Target, a bacterial DUF6957 domain-containing protein: MKELHEITDLLYGDGKPMSGSKVGQDEAVRIVRERHPYAEYCLVSNWRWLDLDVTQEQRDELVRTNRQPVVIYAHTVIYDSQRKWDVGDFVRTSYLHKFEDDFIFQTLNTIYILIGDGIRTKTSLENLGRIF

Starting design, a 70-residue minibinder: SEERRRLELLVVREHGETAARRIARAKSGEERRRIAKHYRSILLSWQVKDEVVLELHEPYVGFFARVVAQ

Structure prediction before any mutation:
């Protein structure tokens, strides 16, 4: 069991500033649609880049499956091409596959477009399992 | 502190409201119960000490428990 303030520190606490898209939202979407014309995408803001403290075995399994031990937690969905999330919902991504141009966060299923600046921090898989 | 309480209320509300919306959108009773069971287990994994935060937290836990029982 974790004290709730440990979760609030994860989601709202201090971390390292991290730049996202330097272009406007419309331009970011245009770039993603040109490079990945068939991909589903989700625009997010107020996002946190979570580096995951994993064991070597866990890291090896992620690498074998074209993934990296990183997820995004975003407090705000701006737009979701699949209409899976409502505007204003939070989202937690699956593991990173590929990260391009400092704002194109690709998972195996969806491209997340990181709008504006965010925060980078490190957490454990245990903590990740205590957020939705 | 007032800031800690504010952040705790935000987290509880954000998770509880989002889970409730996902339950409302589910296409079957089986899916609703699965979602409610999952989010209830996450809420129960949090130790909540502040009485004001508990007043928000407990109703969400109760709601998800009722959905699981359906």
């Amino acid at each position: 069991m974790k004290e709730l303030h440990e979760i609030t520190d994860l989601l709202y606490g201090d971390g390292k500033p991290m730049s996202g898209s330097k272009v406007g939202q419309d331009e970011a979407v245009r770039i993603v649609r040109e490079r990945h014309p068939y991909a589903e995408y989700c625009l997010v803001s107020n996002w946190r880049w979570l580096d995951l403290d994993v064991t070597q075995e866990q890291r090896d399994e992620l690498v074998r499956t074209n993934r990296q031990p990183v997820v995004i937690y975003a407090h705000t969905v701006i737009y979701d091409s699949q209409r899976k999330w409502d505007v204003g919902d939070f989202v937690r991504t699956s593991y990173l596959h590929k990260f391009e141009d400092d704002f194109i966060f690709q998972t195996l299923n969806t491209i997340y477009i990181l709008i504006g600046d965010g925060i980078r921090t490190k957490t454990s898989l245990e903590n990740l399992g205590r957020i939705f | 502190s007032e800031e800690r309480r504010r952040l705790e209320l935000l987290v509880v509300r954000e998770h509880g409201e989002t889970a409730a919306r996902r339950i409302a959108r589910a296409k079957s009773g089986e899916e609703r119960r699965r979602i409610a069971k999952h989010y209830r287990s996450i809420l129960l994994s949090w130790q909540v000490k502040d009485e004001v935060v508990l007043e928000l937290h407990e109703p969400y836990v109760g709601f998800f428990a009722r959905v699981v029982a359906q």

The site comprised the target's N-terminal segment and helix (M1 to Y12), a patch formed by Y73 and H75, a loop carrying W85, D86, D89 and F90, and the C-terminal residues R130 to F132. Binder helix 1 ran from the target's N-terminal helix past F90 to the acidic residues of that loop. Binder helix 2 lay against the target's C-terminus, and the loop after it formed backbone hydrogen bonds with target K2 and L4.

All structures and outcomes described here were predicted computationally, and none was measured in an experiment. Substitutions always refer to the binder, and each variant was built on and compared with the current lead, initially the starting design.

## Variant 1

V12→K + L44→Q ranked far lower than the starting design. Binder V12, in helix 1, had only grazed target L4, as L44, in helix 2, had grazed target M1. The variant could not be placed reliably on the target. Such marginal contacts did not explain so large a loss, although these hydrophobic residues may have supported the binder's own fold.

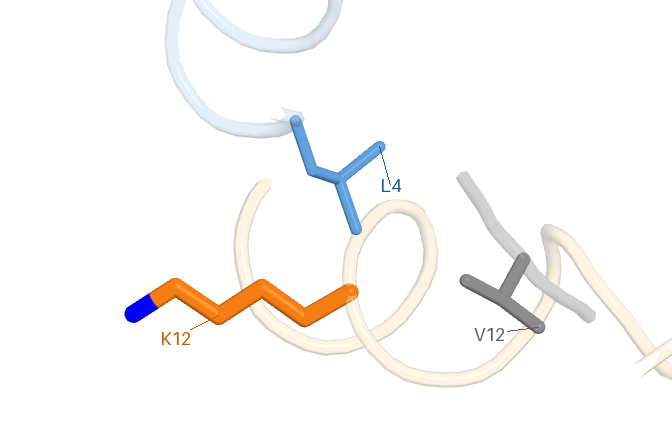
V12→K overlaid on the earlier design's pose, with the old side chain in gray, the new one in orange and target L4 in blue. Here and below, any dashes link polar atoms that lie close in one sampled model; the text counts only contacts that most of the models share.

## Variant 2

With E14→Q + A19→K, predicted binding was greatly reduced. In helix 1, binder E14 had hydrogen-bonded to target Y12, Y73 and H75, while binder A19 had rested against target F132. No dependable complex emerged. Glutamine can still form hydrogen bonds, whereas a long, charged lysine may fit poorly where alanine met an aromatic ring, but neither substitution was tested alone.

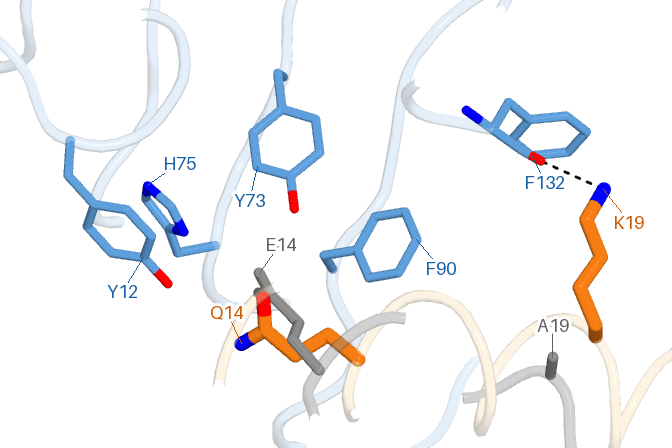
E14→Q + A19→K with target Y12, Y73, H75, F90 and F132.

## Variant 3

Q47→T + P59→R ranked higher and became the current lead. In the binder loop, T47 kept the backbone hydrogen bonds to target K2 and L4 and the packing with E3, but lost M1. Position 59, in helix 3, had no lasting target contact before or after. Elsewhere, binder V11 gained packing with target L4, and binder E14 with target Y73 and H75, while some contacts with the target's C-terminus disappeared. Helix 1 may have seated better, through either substitution.

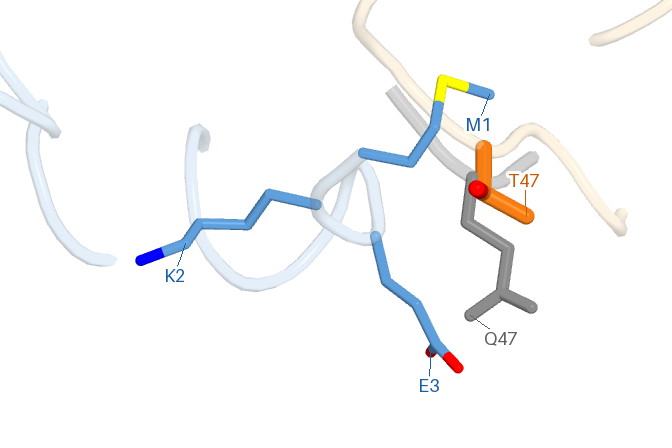
Q47→T beside target M1, K2 and E3.

## Variant 4

The H15→W + R25→Q variant was predicted to bind far more weakly than the current lead. Binder H15 had lain against target F90, and binder R25, further along helix 1, had formed a salt bridge with target D86 and a hydrogen bond to the R83 backbone. The new binding mode was uncertain. Tryptophan may have been too large for its site, and glutamine lacked the charge needed for the salt bridge.

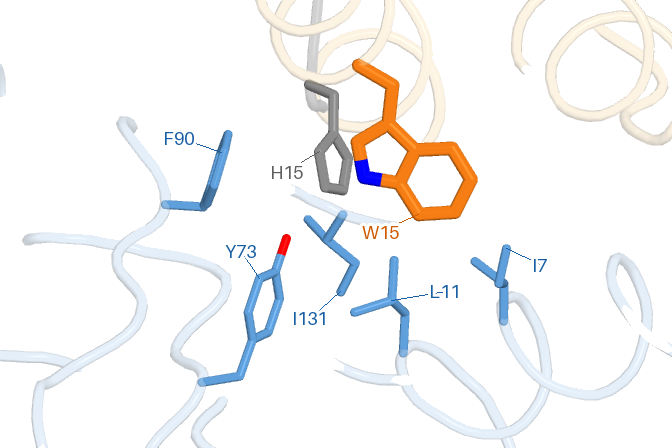
H15→W among target I7, L11, Y73, F90 and I131.

## Variant 5

V11→F + R21→M also ranked far lower. Binder V11 had nestled among target L4, T8, L11 and Y12, and binder R21 had paired with target D89 and hydrogen-bonded to the G88 backbone. With no trustworthy structure for the variant, plausible explanations were crowding of a snug hydrophobic site by phenylalanine and loss of the charge pair with methionine.

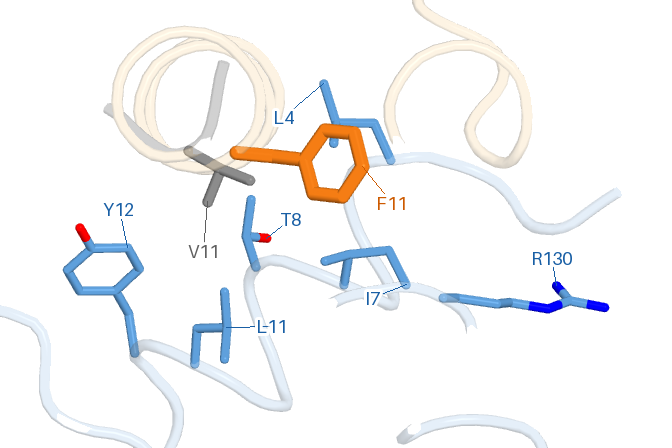
V11→F overlaid on the earlier pose, with target L4, I7, T8, L11, Y12 and R130.

## Variant 6

L7→G + R21→V + V53→A sharply reduced predicted binding. Binder L7 had covered target T8 and Y12, binder R21 had engaged target G88 and D89, and V53 in helix 3 had only brushed target L4. The variant had no well-defined position on the target. Glycine removes side-chain packing and tends to destabilize helices, and valine cannot form a salt bridge, so several losses may have combined.

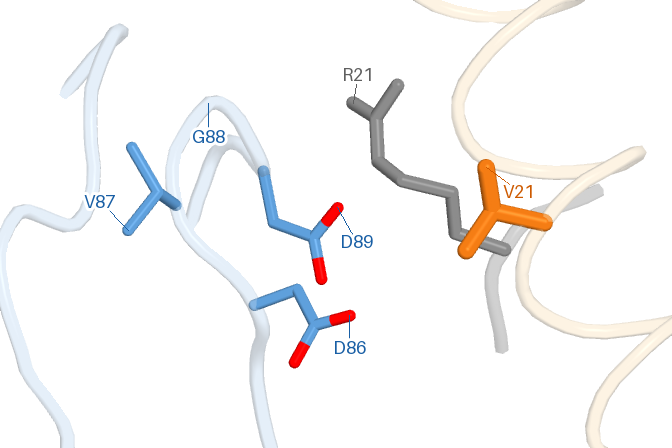
R21→V near target D86, V87, G88 and D89.

## Variant 7

R4→E + L44→F ranked lower than the current lead. Early in helix 1, binder R4 had packed against target H5, which the glutamate scarcely reached. Binder F44, like the leucine before it, only grazed target M1, so the larger ring added no evident packing. Contacts shifted elsewhere in both directions, and the packing lost by binder V11 and E14 may have contributed to the decline.

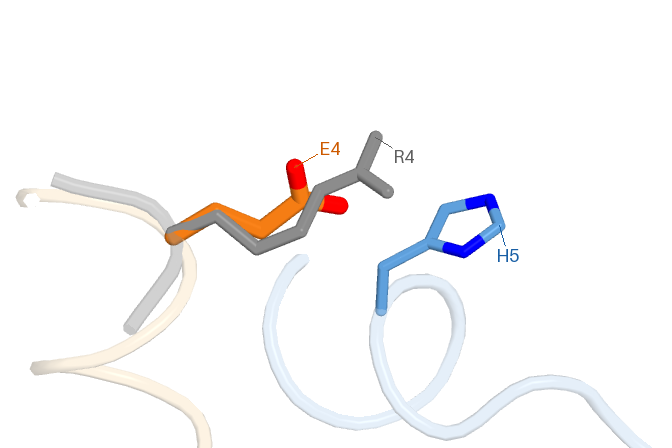
R4→E next to target H5.

## Variant 8

For E8→Q + R25→L, predicted binding was reduced. Binder Q8 lay against target L4 and T8, as the glutamate had. Binder L25 still touched target D86, but the salt bridge and the hydrogen bond to the R83 backbone were gone, and binder E14 and T18 also lost contacts. Removing a positive charge opposite the acidic loop seemed the likelier cause, although it was not isolated.

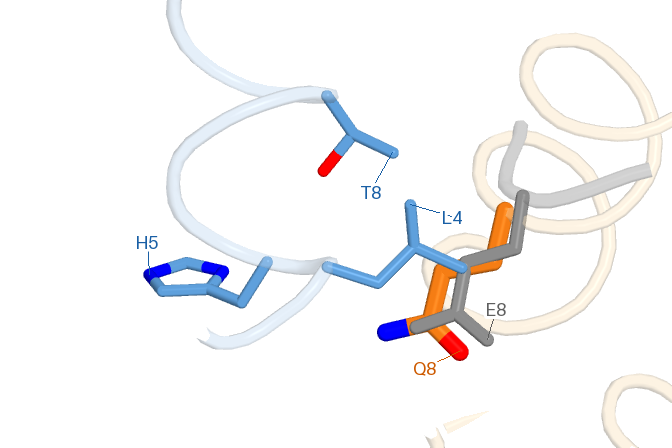
E8→Q with target L4, H5 and T8.

## Variant 9

The T18→A + K49→H variant was predicted to bind more tightly, and both substitutions were carried forward. In helix 1, A18 still packed against target F90 but gave up the threonine's contact with target D89 and its hydrogen bond to the F90 backbone. Binder R22 now bonded to that backbone, and binder H15 and Y39 regained target F132. In the loop, H49 replaced the salt bridge to target E3 with a hydrogen bond. A small, helix-favoring alanine may have suited the close approach to F90, but its share of the gain was unresolved.

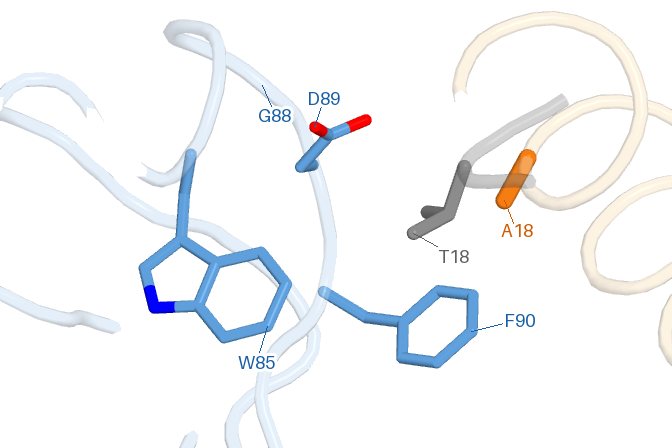
T18→A beside target W85, G88, D89 and F90.

## Variant 10

L7→R + T47→V ranked far below the new lead, and no reliable complex was obtained. Arginine introduced a charge where binder L7 had packed against target T8 and Y12, which may have spoiled that contact. Binder T47 had bonded to target K2 and L4 through its backbone, as valine in principle could, though a role for the threonine hydroxyl was not excluded.

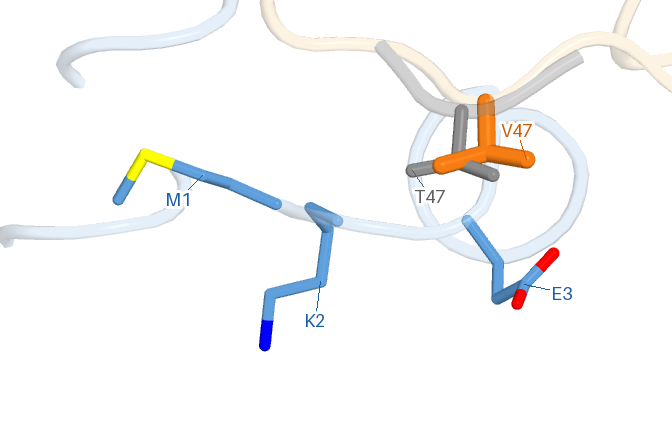
T47→V overlaid on the earlier pose, with target M1, K2 and E3.

## Variant 11

After E8→F + A18→K, predicted binding was much reduced. Binder E8 had lain along target L4 and T8, and binder A18 against target F90. The new contacts could not be assigned with confidence. Both substitutions added bulk to the binding face of helix 1, and either could have held it away from the target.

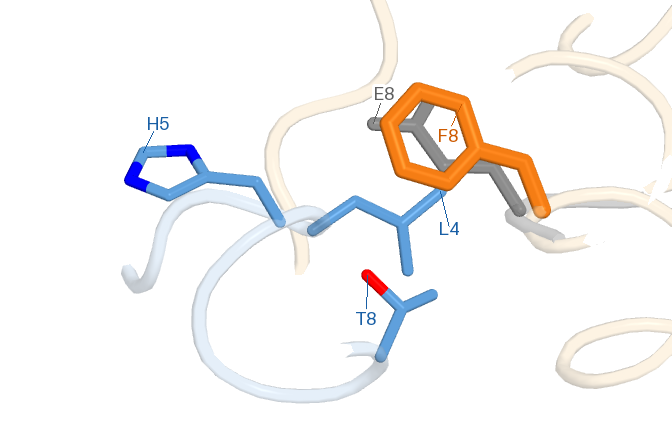
E8→F with target L4, H5 and T8.

## Variant 12

E8→D + V11→E + R21→Y ranked far lower, with no credible binding mode. Glutamate placed a charge where binder V11 had met target T8, L11 and Y12, a largely hydrophobic site where burying a carboxylate would probably be costly. The shorter side chain at position 8 and the removal of the arginine paired with target D89 may have added to the loss.

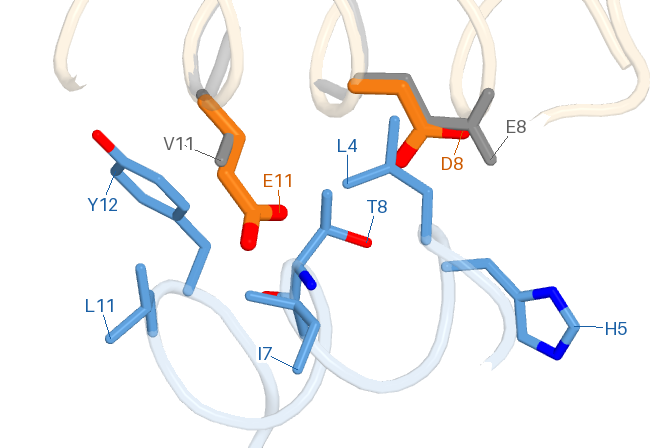
E8→D + V11→E overlaid on the earlier pose, with target L4, H5, I7, T8, L11 and Y12.

## Variant 13

The R21→Y + R25→Y variant was predicted to bind more weakly. The arginines had formed salt bridges with target D89 and D86, respectively, whereas neither tyrosine held a persistent target contact. Binder H15 and R22 also lost their interactions with target F90. This suggested that the acidic loop was better served by flexible, positive side chains than by neutral rings.

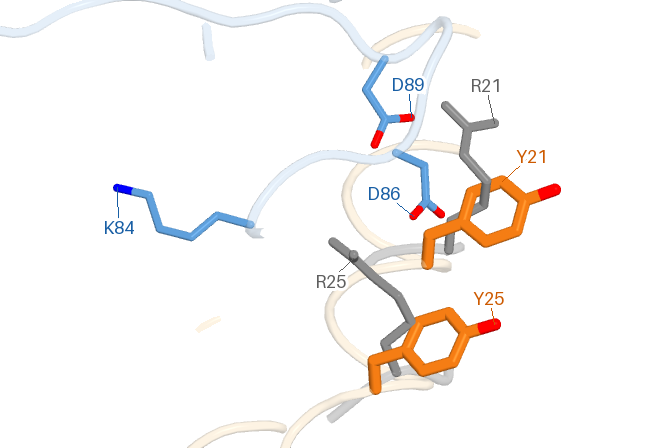
R21→Y + R25→Y near target K84, D86 and D89.

## Variant 14

L7→H + H15→Y + V48→F ranked far lower than the current lead. Binder L7 had contacted target T8 and Y12, binder H15 had met target F90 and F132, and V48 in the binder loop had packed against target L4. The variant's placement was too uncertain to interpret. Weaker hydrophobic packing at position 7 or crowding by either enlarged side chain could have been responsible.

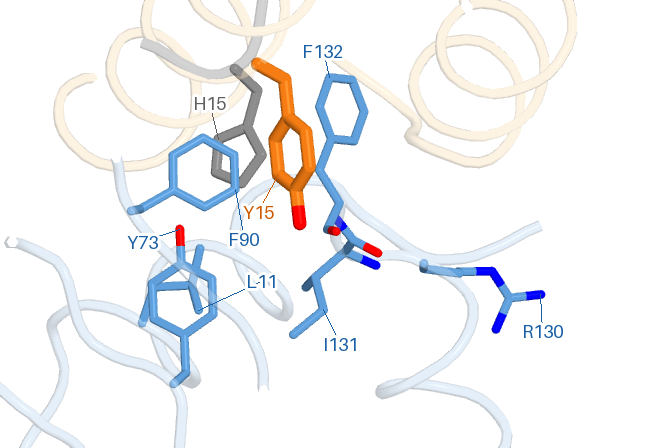
H15→Y overlaid on the earlier pose, with target L11, Y73, F90, R130, I131 and F132.

## Variant 15

R4→L + R22→I reduced predicted binding. The leucine preserved packing with target H5. Binder R22 had lain against target W85 and hydrogen-bonded to the F90 backbone, but isoleucine hardly reached W85 and had no side-chain donor. Binder R25 also lost packing with target D86. These changes pointed to position 22 as the more probable source of the decline.

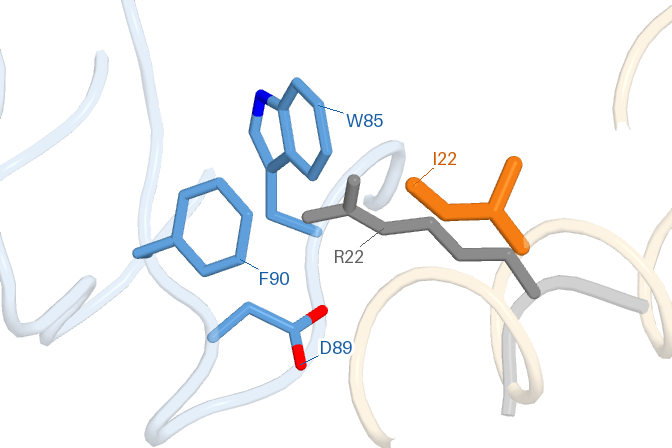
R22→I beside target W85, D89 and F90.

## Variant 16

With A18→E + Y39→F, the binder was predicted to bind far more weakly. Binder E18 still packed against target F90, but brought its negative charge close to target D89. In helix 2, Y39 had rested on target F132, whereas F39 only skimmed F90 and F132. Binder E8 also lost target T8. Repulsion by the acidic loop was a likely factor, possibly compounded by looser packing at position 39.

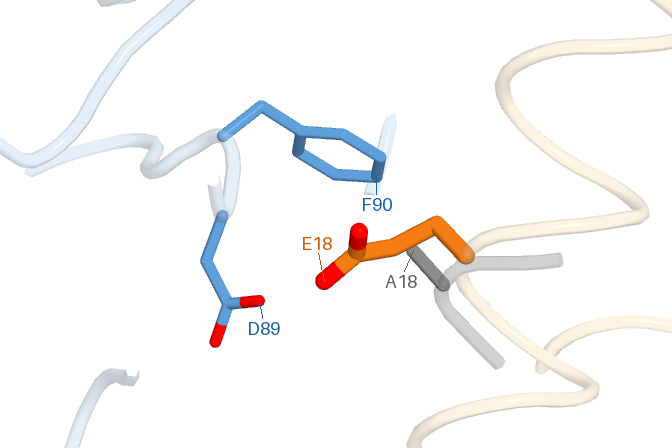
A18→E with target D89 and F90.

## Variant 17

L10→A + E51→P + E55→A ranked higher and became the current lead. Binder A10 still touched target Y12, and positions 51 and 55 in helix 3 had no stable target contact in either design. New packing linked binder V11, E14 and H38 to target L4, H75 and F132, respectively. Binder E14 lost its hydrogen bond to target Y12, and binder H15 its contact with target F132. The substituted residues' own contacts did not explain the gain, which may have reflected a small repositioning of the helices.

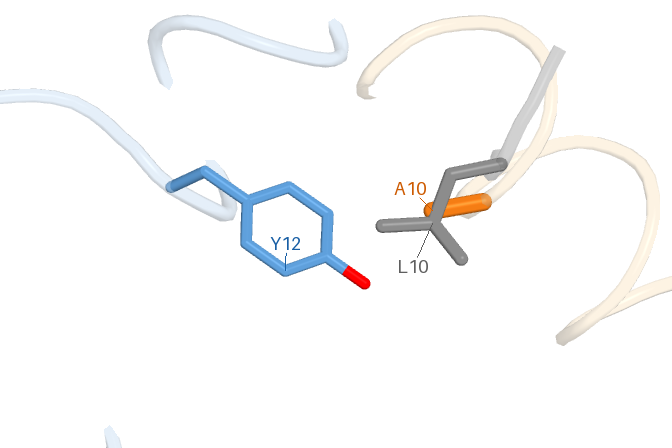
L10→A next to target Y12.

## Variant 18

E14→Q + H15→F left predicted binding essentially unchanged, and the current lead was retained. Binder Q14 kept the hydrogen bonds to target Y73 and H75, suggesting that a charge was not required there and, in hindsight, that A19→K was the more damaging part of variant 2. Binder F15 stayed against target F90 and exchanged a hydrogen bond to the target I131 backbone for packing with L11 and Y73, perhaps an even trade.

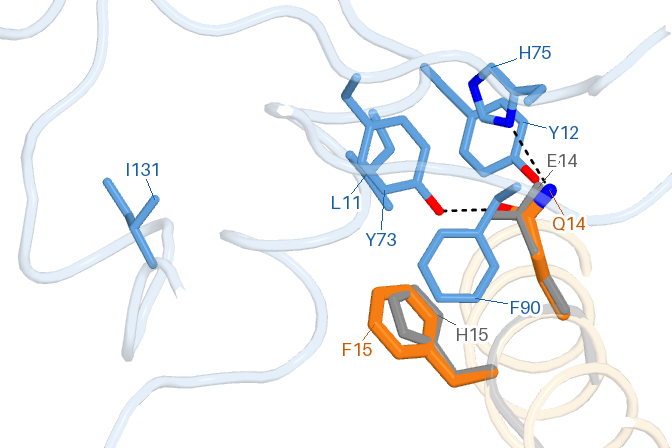
E14→Q + H15→F among target L11, Y12, Y73, H75, F90 and I131.

## Final design and interface preferences

Variant 17 was the best design overall. It ranked far higher than the starting design, had a confidently predicted interface, and carried L10→A + T18→A + Q47→T + K49→H + E51→P + E55→A + P59→R.

Final sequence: SEERRRLELAVVREHGEAAARRIARAKSGEERRRIAKHYRSILLSWTVHDPVVLALHERYVGFFARVVAQ

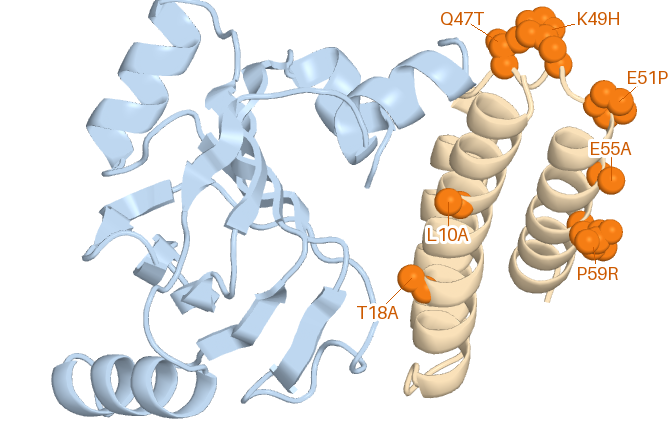
The final complex, with the target in pale blue, the binder in pale orange and side chains that differ from the starting design as orange spheres.

Because substitutions were always combined, preferences at single positions remained inferences. Along the target's N-terminal helix, the predictions favored aliphatic binder residues, L7 and a compact V11, with alanine sufficient at position 10 and R4 and E8 retained. Binder W46 and V48 covered target L4, the backbones of binder S45 and T47 bonded to the target's N-terminal segment, and binder H49 offered a hydrogen bond to target E3.

At the center, they favored a hydrogen-bonding residue at binder position 14 for target Y73 and H75, a modest ring at 15 and small residues at 18 and 19. Glutamate with histidine and glutamine with phenylalanine served about equally at 14 and 15. Binder H38, Y39 and I42 completed the packing around target F90 and F132. Opposite the loop bearing target D86 and D89, arginines were preferred at binder positions 21, 22 and 25.

The predictions disfavored variants that removed those arginines, placed a negative charge beside target D89, or put bulky or charged residues at binder positions 11, 18 or 19. Variants that replaced binder L7, carried tryptophan or tyrosine at 15, or made binder V12 and L44 polar also ranked far lower.